Redesigning a helical minibinder against a thioesterase domain

A tryptophan, set in a strand just ahead of a proline-containing loop, marks this site on a thioesterase domain-containing protein from an Acidobacteriota bacterium. An 85-residue minibinder lays its second and fourth helices across the surrounding strands and loops. Every structure and every effect on binding described here is computed, not measured.

Target sequence: MSMERTPTSPTPYSAHLGIEIVETGDGTALLRLPLLEHICNRRGVVHGGALASLLDSALGTAVISSIDHEEWCGTLQLSVQYNDPARRGPLVGVGRVVRRGRHVAFAEGEVTDGEGQIVARAHGTWVIWPGHPDGEATSS

Starting binder sequence: SRIEGIIEAMDDLDLDSEAGLILFLLYMDELEDEADESGSSEDIRQVADAYRRYEAEIRDSDNFEQRMVAEALRSAIAELERALQ

Backbone model:
Amino acid sequence: MSMERTPTSPTPYSAHLGIEIVETGDGTALLRLPLLEHICNRRGVVHGGALASLLDSALGTAVISSIDHEEWCGTLQLSVQYNDPARRGPLVGVGRVVRRGRHVAFAEGEVTDGEGQIVARAHGTWVIWPGHPDGEATSS
Amino acid sequence: SRIEGIIEAMDDLDLDSEAGLILFLLYMDELEDEADESGSSEDIRQVADAYRRYEAEIRDSDNFEQRMVAEALRSAIAELERALQ
Repeated sequence: MSMERTPTSPTPYSAHLGIEIVETGDGTALLRLPLLEHICNRRGVVHGGALASLLDSALGTAVISSIDHEEWCGTLQLSVQYNDPARRGPLVGVGRVVRRGRHVAFAEGEVTDGEGQIVARAHGTWVIWPGHPDGEATSS
Repeated sequence: SRIEGIIEAMDDLDLDSEAGLILFLLYMDELEDEADESGSSEDIRQVADAYRRYEAEIRDSDNFEQRMVAEALRSAIAELERALQ
């Protein structure tokens, strides 16, 4: 038996990088980023910024899966540790909520390369809004 | 009261620091749990009043993280005000 969920659409930034949401629910998320030329440096190594973006999306998606659909969240803090060069795709980002309160959530996760080697780890903190801040289309 | 004690702790936090902002959010959780447990309109009003003061202090901050916390405060104030009605 497989649990199938319709993935949420990625944000415009994440979609531009090529980040895909594969599965999310119950405070977890699995995302994929194909290894494409535009996310690499001149030596074919994935740019650290792309790994950080994948981790922010994976952890943030995990947090979103743990809050009510009327609630919103935003990244307050993300710390990334780069463990190895990433040279083989696809990259897989996994996020999981460690603790959640009313107004704050903590999450952690990692990225593995196409051979299953962990190439980066992260932890972070998200602010949770228990209702809609300042209307639908209003920015900060 | 216990709510007053928590507010005093929150008043002492350094909101220019990441740790201070995270602790502030955790104290918000605790305050709202206390107000819910008491069921007192007076306690709910006391928390809402404190939140309005905090929100006013940081809503126009140059610190983006403080403005994120201000948004959380505004949403919490709205919920507390509904509970008073």

Each step makes substitutions in the binder and compares the result with the reference, the best design up to that point.

Step 1 is Ile22Asn/Glu71Asp/Ala76Asn, and predicted binding moves downward. In the reference, Ile22 on helix 2 rests on the target's Phe106 and Thr125. On helix 4, Glu71 hydrogen-bonds to target Trp129 and lies against it and Pro133, while Ala76 grazes His103. The variant cannot be placed reliably, so its contacts are unknown and no single substitution can be blamed. The starting design remains the reference.

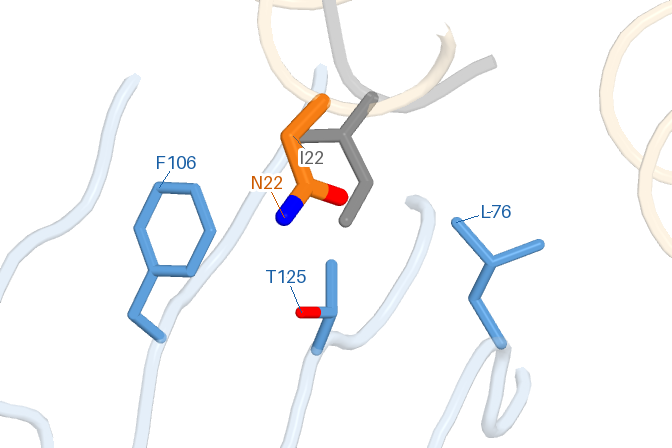
Ile22Asn near target Leu76, Phe106 and Thr125, with the old side chain gray, the new one orange and target residues blue. These views use one predicted model apiece and draw its polar contacts as dashes; the text counts only contacts that most of the models share.

Step 2, Asp29Glu/Glu65Asn, is classed as neutral for predicted affinity. Asp29 on helix 2 hydrogen-bonds to the backbone of target Arg102 and His103; the longer glutamate loses those bonds but still touches Gly101 and Arg102. On helix 4, Asn65 meets target Leu76 as Glu65 did, and binder Glu71 slips off Pro133. Either the losses cost little or the substitutions offset each other. Neither is kept.

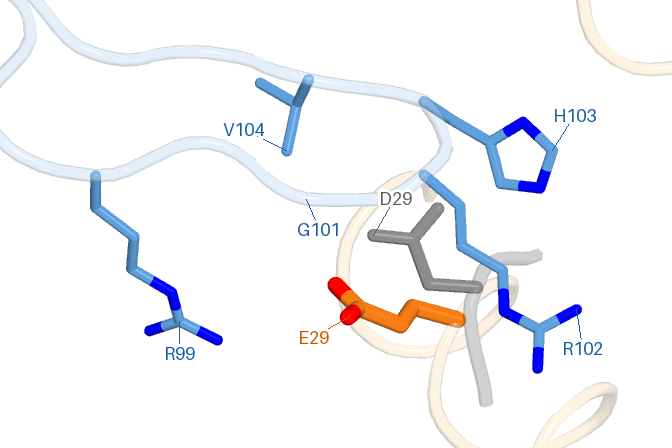
Asp29Glu beside target Gly101, Arg102 and His103.

In step 3, the binder bearing Ile22Tyr is predicted to stick less well than the reference. Again no dependable binding arrangement emerges. The bulky, rigid ring may not fit where isoleucine sits against target Phe106 and Thr125, and Ile22 stays.

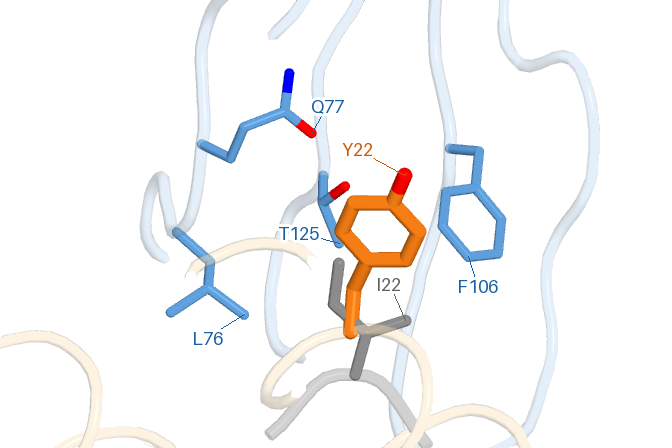
Ile22Tyr with target Leu76, Gln77, Phe106 and Thr125.

Step 4 makes Ser75Met, and modelled binding moves upward. Serine on helix 4 only brushes the target stretch from Trp129 to Pro133, whereas methionine settles against Trp129, Pro130, Gly131 and Pro133. A long, flexible, nonpolar side chain plausibly suits these tryptophan and proline rings, enough to outweigh binder Leu25 losing touch with Val127. This variant becomes the reference.

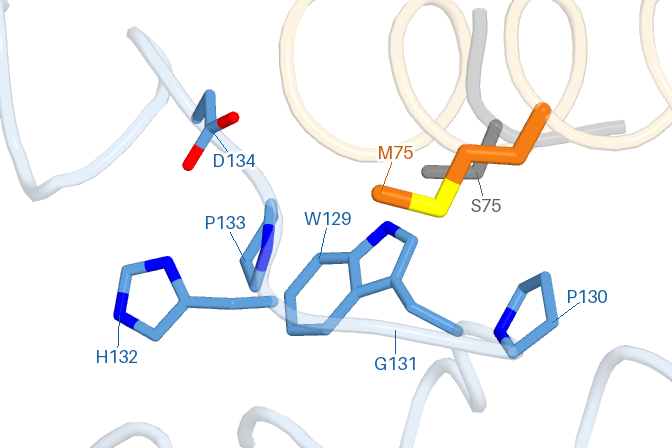
Ser75Met alongside the target segment from Trp129 to Asp134.

Step 5, Leu25Ile/Arg67Ser, is predicted to reduce affinity. Leu25 on helix 2 leans on target Val104, and isoleucine touches both Val104 and His103, but the salt bridge from binder Glu32 to target Arg102 disappears. Position 67 on helix 4 has no lasting target contact either way. Both new residues favor a helix less than those they replace, which might contribute. Both are dropped.

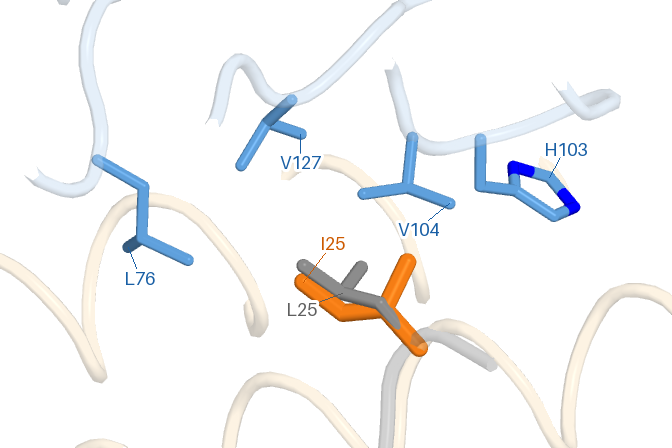
Leu25Ile among target Leu76, His103, Val104 and Val127.

In step 6, the Met28Phe/Phe64Asn binder is expected to hold about as well as the reference. Phenylalanine at 28 on helix 2 lies against target His103 just as methionine does, and binder Asp29 now touches that histidine too. Position 64 on helix 4 stays clear of the target. The new ring finds no new partner, and the pair is set aside.

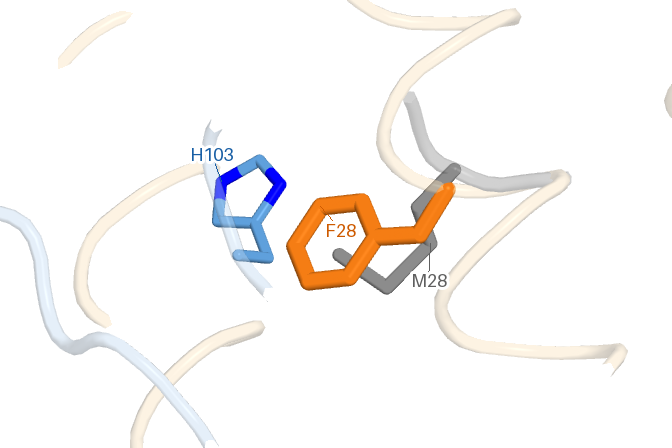
Met28Phe next to target His103.

Step 7 is Arg67Leu, after which computed binding moves neither up nor down. Neither side chain engages the target consistently, so the positive charge here seems dispensable. The reference is unchanged.

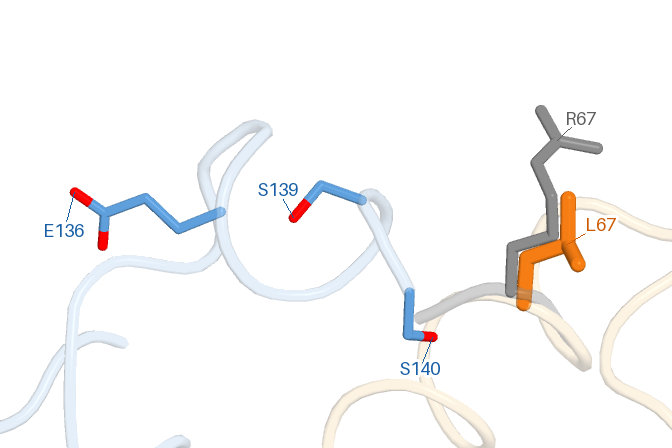
Arg67Leu with target Glu136, Ser139 and Ser140.

Step 8, Asp33Glu, is classed as affinity-neutral in the prediction. Asp33 on helix 2 forms a salt bridge with target Arg102, which glutamate fails to keep, while binder Asp29 gains contact with His103. The binder's Glu32 and Asp36 also pair with that arginine in the reference, perhaps making this bridge redundant. Asp33 stays.

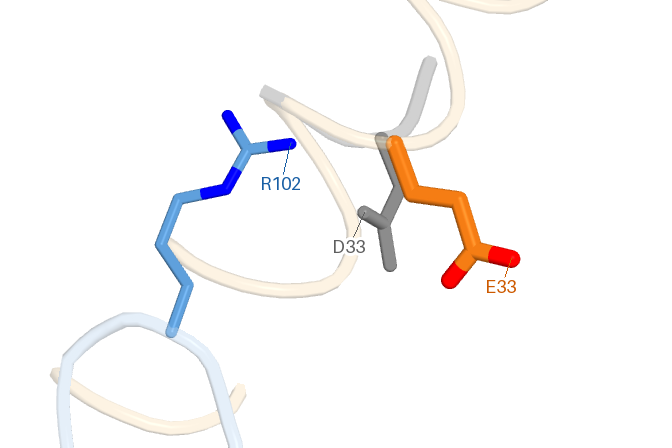
Asp33Glu and target Arg102.

In step 9, the binder with Leu26Met/Glu65Gln is predicted to stick better than the reference. Leu26 on helix 2 touches target Val104 and Phe106; methionine keeps only Phe106. Gln65 retains the contact with target Leu76 and adds a hydrogen bond to its backbone. Unlike a carboxylate, an amide can donate a hydrogen bond as well as accept one, which may suit an exposed strand. Binder Leu25 also regains Val127, while Glu32 loses its bridge to Arg102. The credit cannot be divided, and both substitutions enter the reference.

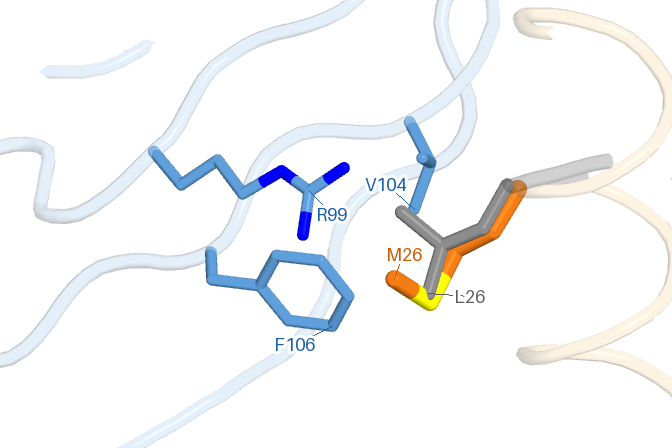
Leu26Met near target Arg99, Val104 and Phe106.

Step 10 makes Gln65Val, and predicted binding moves sharply downward. Valine still touches target Leu76, but its side chain cannot hydrogen-bond to the backbone, and binder Met68 loses its own contact with Leu76. This suggests that position 65 needs polarity and reach, although valine's poor fit in helices could also matter. Gln65 is retained.

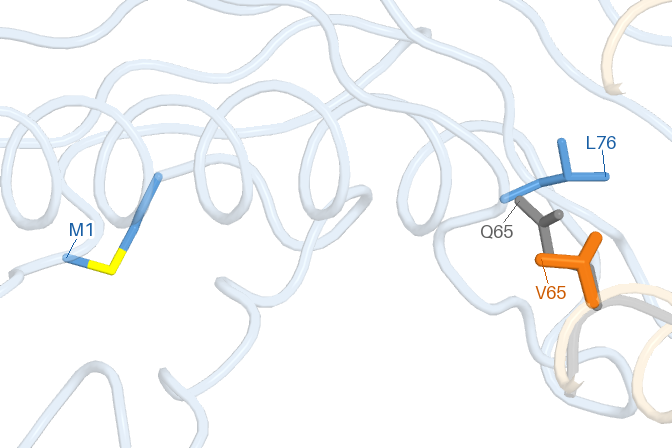
Gln65Val with target Met1 and Leu76.

Step 11, Ile3Val/Phe64Gln/Arg67Lys, is predicted to enhance affinity. In the current reference Phe64 rests on the target's N-terminal Met1 and Met3, whereas glutamine merely skims Met3. Position 3 on helix 1 and position 67 have no persistent target contact before or after. Binder Glu32 recovers its salt bridge with Arg102, and Leu25 leaves Val127. These contacts do not clearly explain the gain. All three substitutions are carried forward.

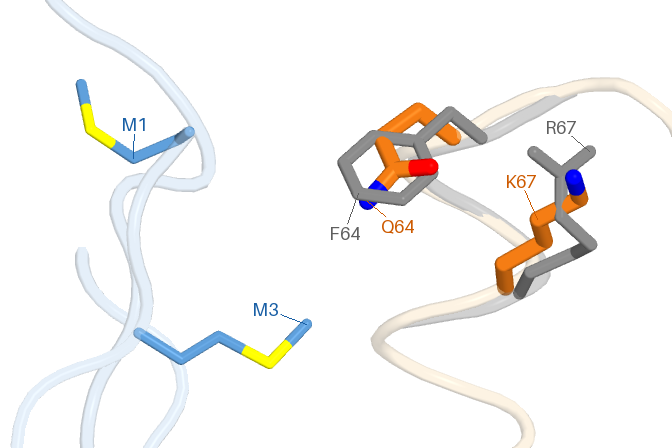
Phe64Gln and Arg67Lys with target Met1 and Met3.

In step 12, the Glu18Arg/Ile22Glu binder is expected to hold less well than the reference. Arg18 on helix 2 touches target Gln77, as the glutamate did. Glu22 stays against Phe106 and Thr125 and adds hydrogen bonds to Gln77 and Thr125. Putting a charge against an aromatic ring may cost more than those bonds repay, though the charge reversal at 18 could share the blame. Neither is kept.

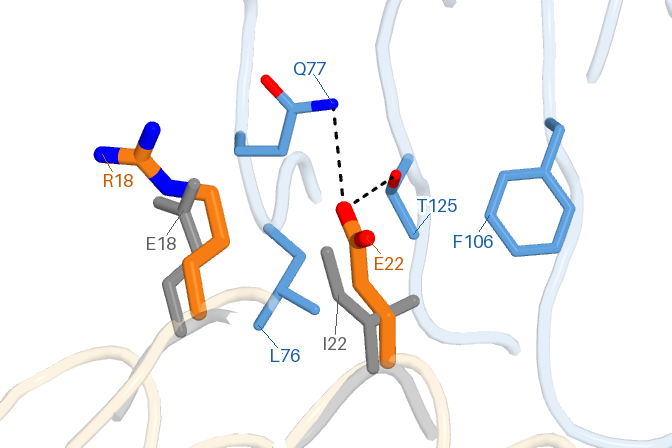
Ile22Glu and Glu18Arg near target Leu76, Gln77, Phe106 and Thr125.

Step 13 is Ala19Glu/Asp36Glu/Ala72Asn, and modelled binding stays about level. Position 19 on helix 2 remains off the target, and Glu36, on the same helix, preserves the salt bridge to Arg102. Ala72 on helix 4 hardly reaches target Val127 and Trp129; asparagine presses on His103 and Val127 and hydrogen-bonds to His103 and the Ile128 backbone. The richer contacts bring no net benefit, and the reference stands.

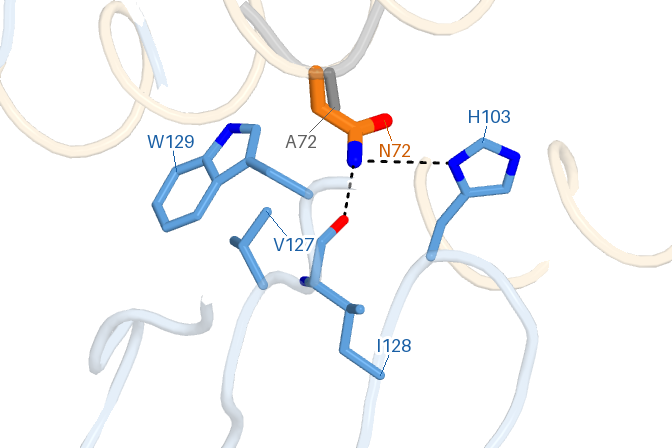
Ala72Asn among target His103, Val127, Ile128 and Trp129.

Step 14, Ala19Glu alone, is classed as enhancing predicted affinity. Neither alanine nor glutamate makes a sustained target contact, so the interface offers no explanation; an effect on the binder's own helix or overall charge is possible. Glu19 joins the reference.

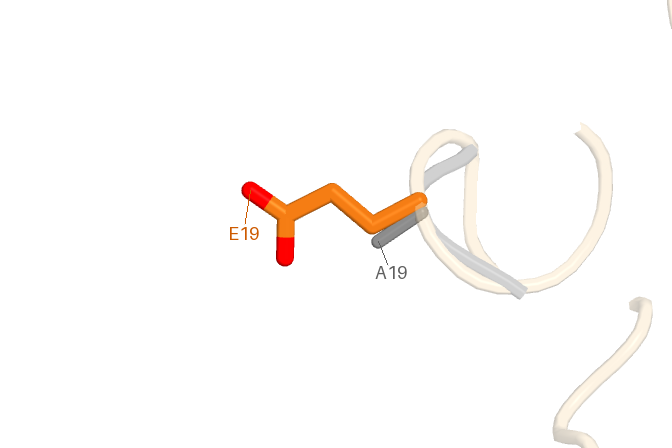
Ala19Glu, with no target residue close enough to be drawn.

In step 15, the binder bearing Ile22Gln is predicted to stick far less well than the reference. Like Glu22, glutamine lies on target Phe106 and Thr125 and hydrogen-bonds to Gln77 and Thr125. It is uncharged and the only substitution, so polarity itself looks unwelcome here. The likely reason is that the new bonds cannot replace the snug nonpolar fit of Ile22, which stays.

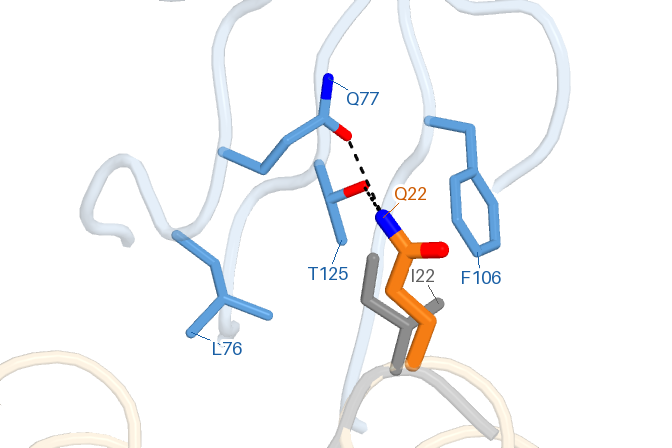
Ile22Gln with target Leu76, Gln77, Phe106 and Thr125.

Step 16 makes Asp36Glu, and computed binding moves neither way. Both acids form the salt bridge with target Arg102, whose flexible side chain can presumably accommodate either length. Asp36 is retained. Since Ala19Glu helps and Asp36Glu is neutral alongside it, Ala72Asn may have cancelled a gain in step 13, despite its hydrogen bonds.

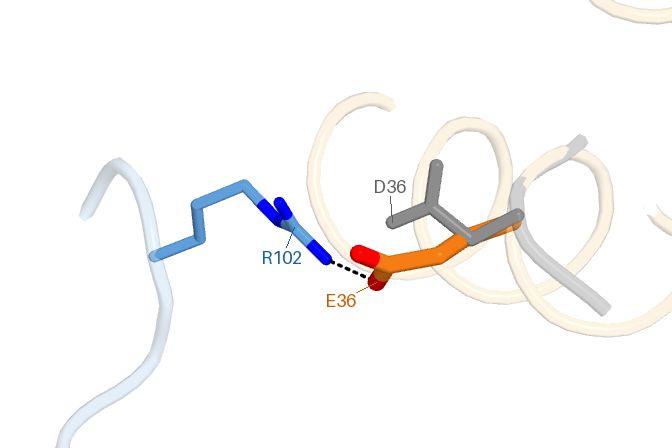
Asp36Glu and target Arg102.

Step 17, Glu18Gln/Glu71Trp/Glu79Lys, is predicted to reduce affinity. Gln18 keeps the contact with target Gln77. Glu71 in the reference lies against Trp129 and Pro133 and hydrogen-bonds to the Asp134 backbone, despite that residue's like charge. Tryptophan loses the bond while extending its contacts to Glu136 and Ala137. On helix 4, Glu79 only grazes target Pro130, but lysine brings a positive charge near Arg102, and binder Glu32 loses its bridge to that arginine. Repulsion and the lost bonds are plausible causes that cannot be separated. None of the three is kept.

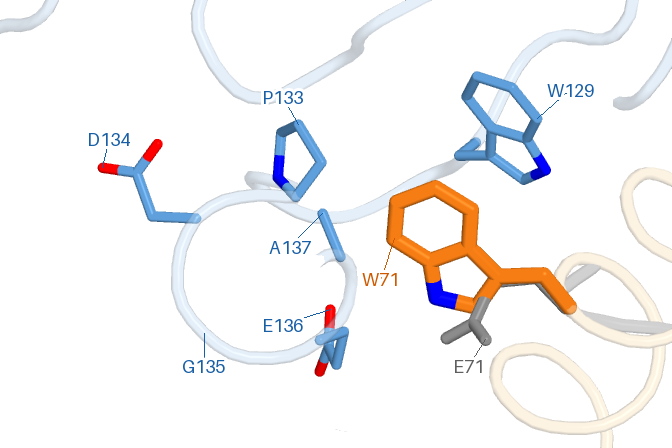
Glu71Trp along target Trp129 and the stretch from Pro133 to Ala137.

The best design is the reference from step 14, carrying Ile3Val/Ala19Glu/Leu26Met/Phe64Gln/Glu65Gln/Arg67Lys/Ser75Met. It is predicted to bind far better than the starting design, and its interface is modelled with confidence.

Final binder sequence: SRVEGIIEAMDDLDLDSEEGLILFLMYMDELEDEADESGSSEDIRQVADAYRRYEAEIRDSDNQQQKMVAEALRMAIAELERALQ

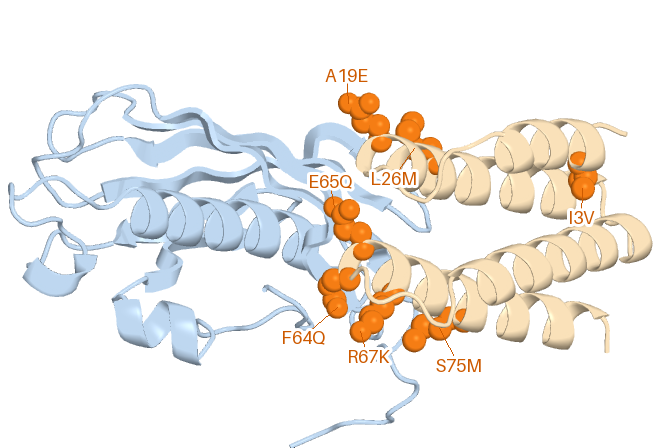
The whole final complex, with the target pale blue, the binder pale orange and side chains that differ from the start as orange spheres.

The predictions favor a nonpolar face on binder helix 2, with Ile22 on target Phe106 and Thr125, Leu25 on Val104 and Met26 on Phe106. Further along, they favor acidic residues facing the Arg102 and His103 loop: Asp29 bonds to its backbone, while Glu32 and Asp36 pair with the arginine, and glutamate serves equally at 36. On helix 4 they favor an amide at 65 that reaches the backbone of target Leu76, and methionine at 75 against Trp129 and the prolines beyond it. Between these, the binder's Met68 spans target Gly74 to Leu76, Val127 and Trp129, and Glu71 meets Trp129 and the following loop. Away from the interface, Glu19 is favored for reasons that remain unclear.

The predictions argue against polar or bulky aromatic residues at 22 and valine at 65, and, more tentatively, against positive charge near target Arg102. They also caution that an extra hydrogen bond is no gain in itself: at this site it appears to help when it complements nonpolar contact, and to fall short when it comes at that contact's expense.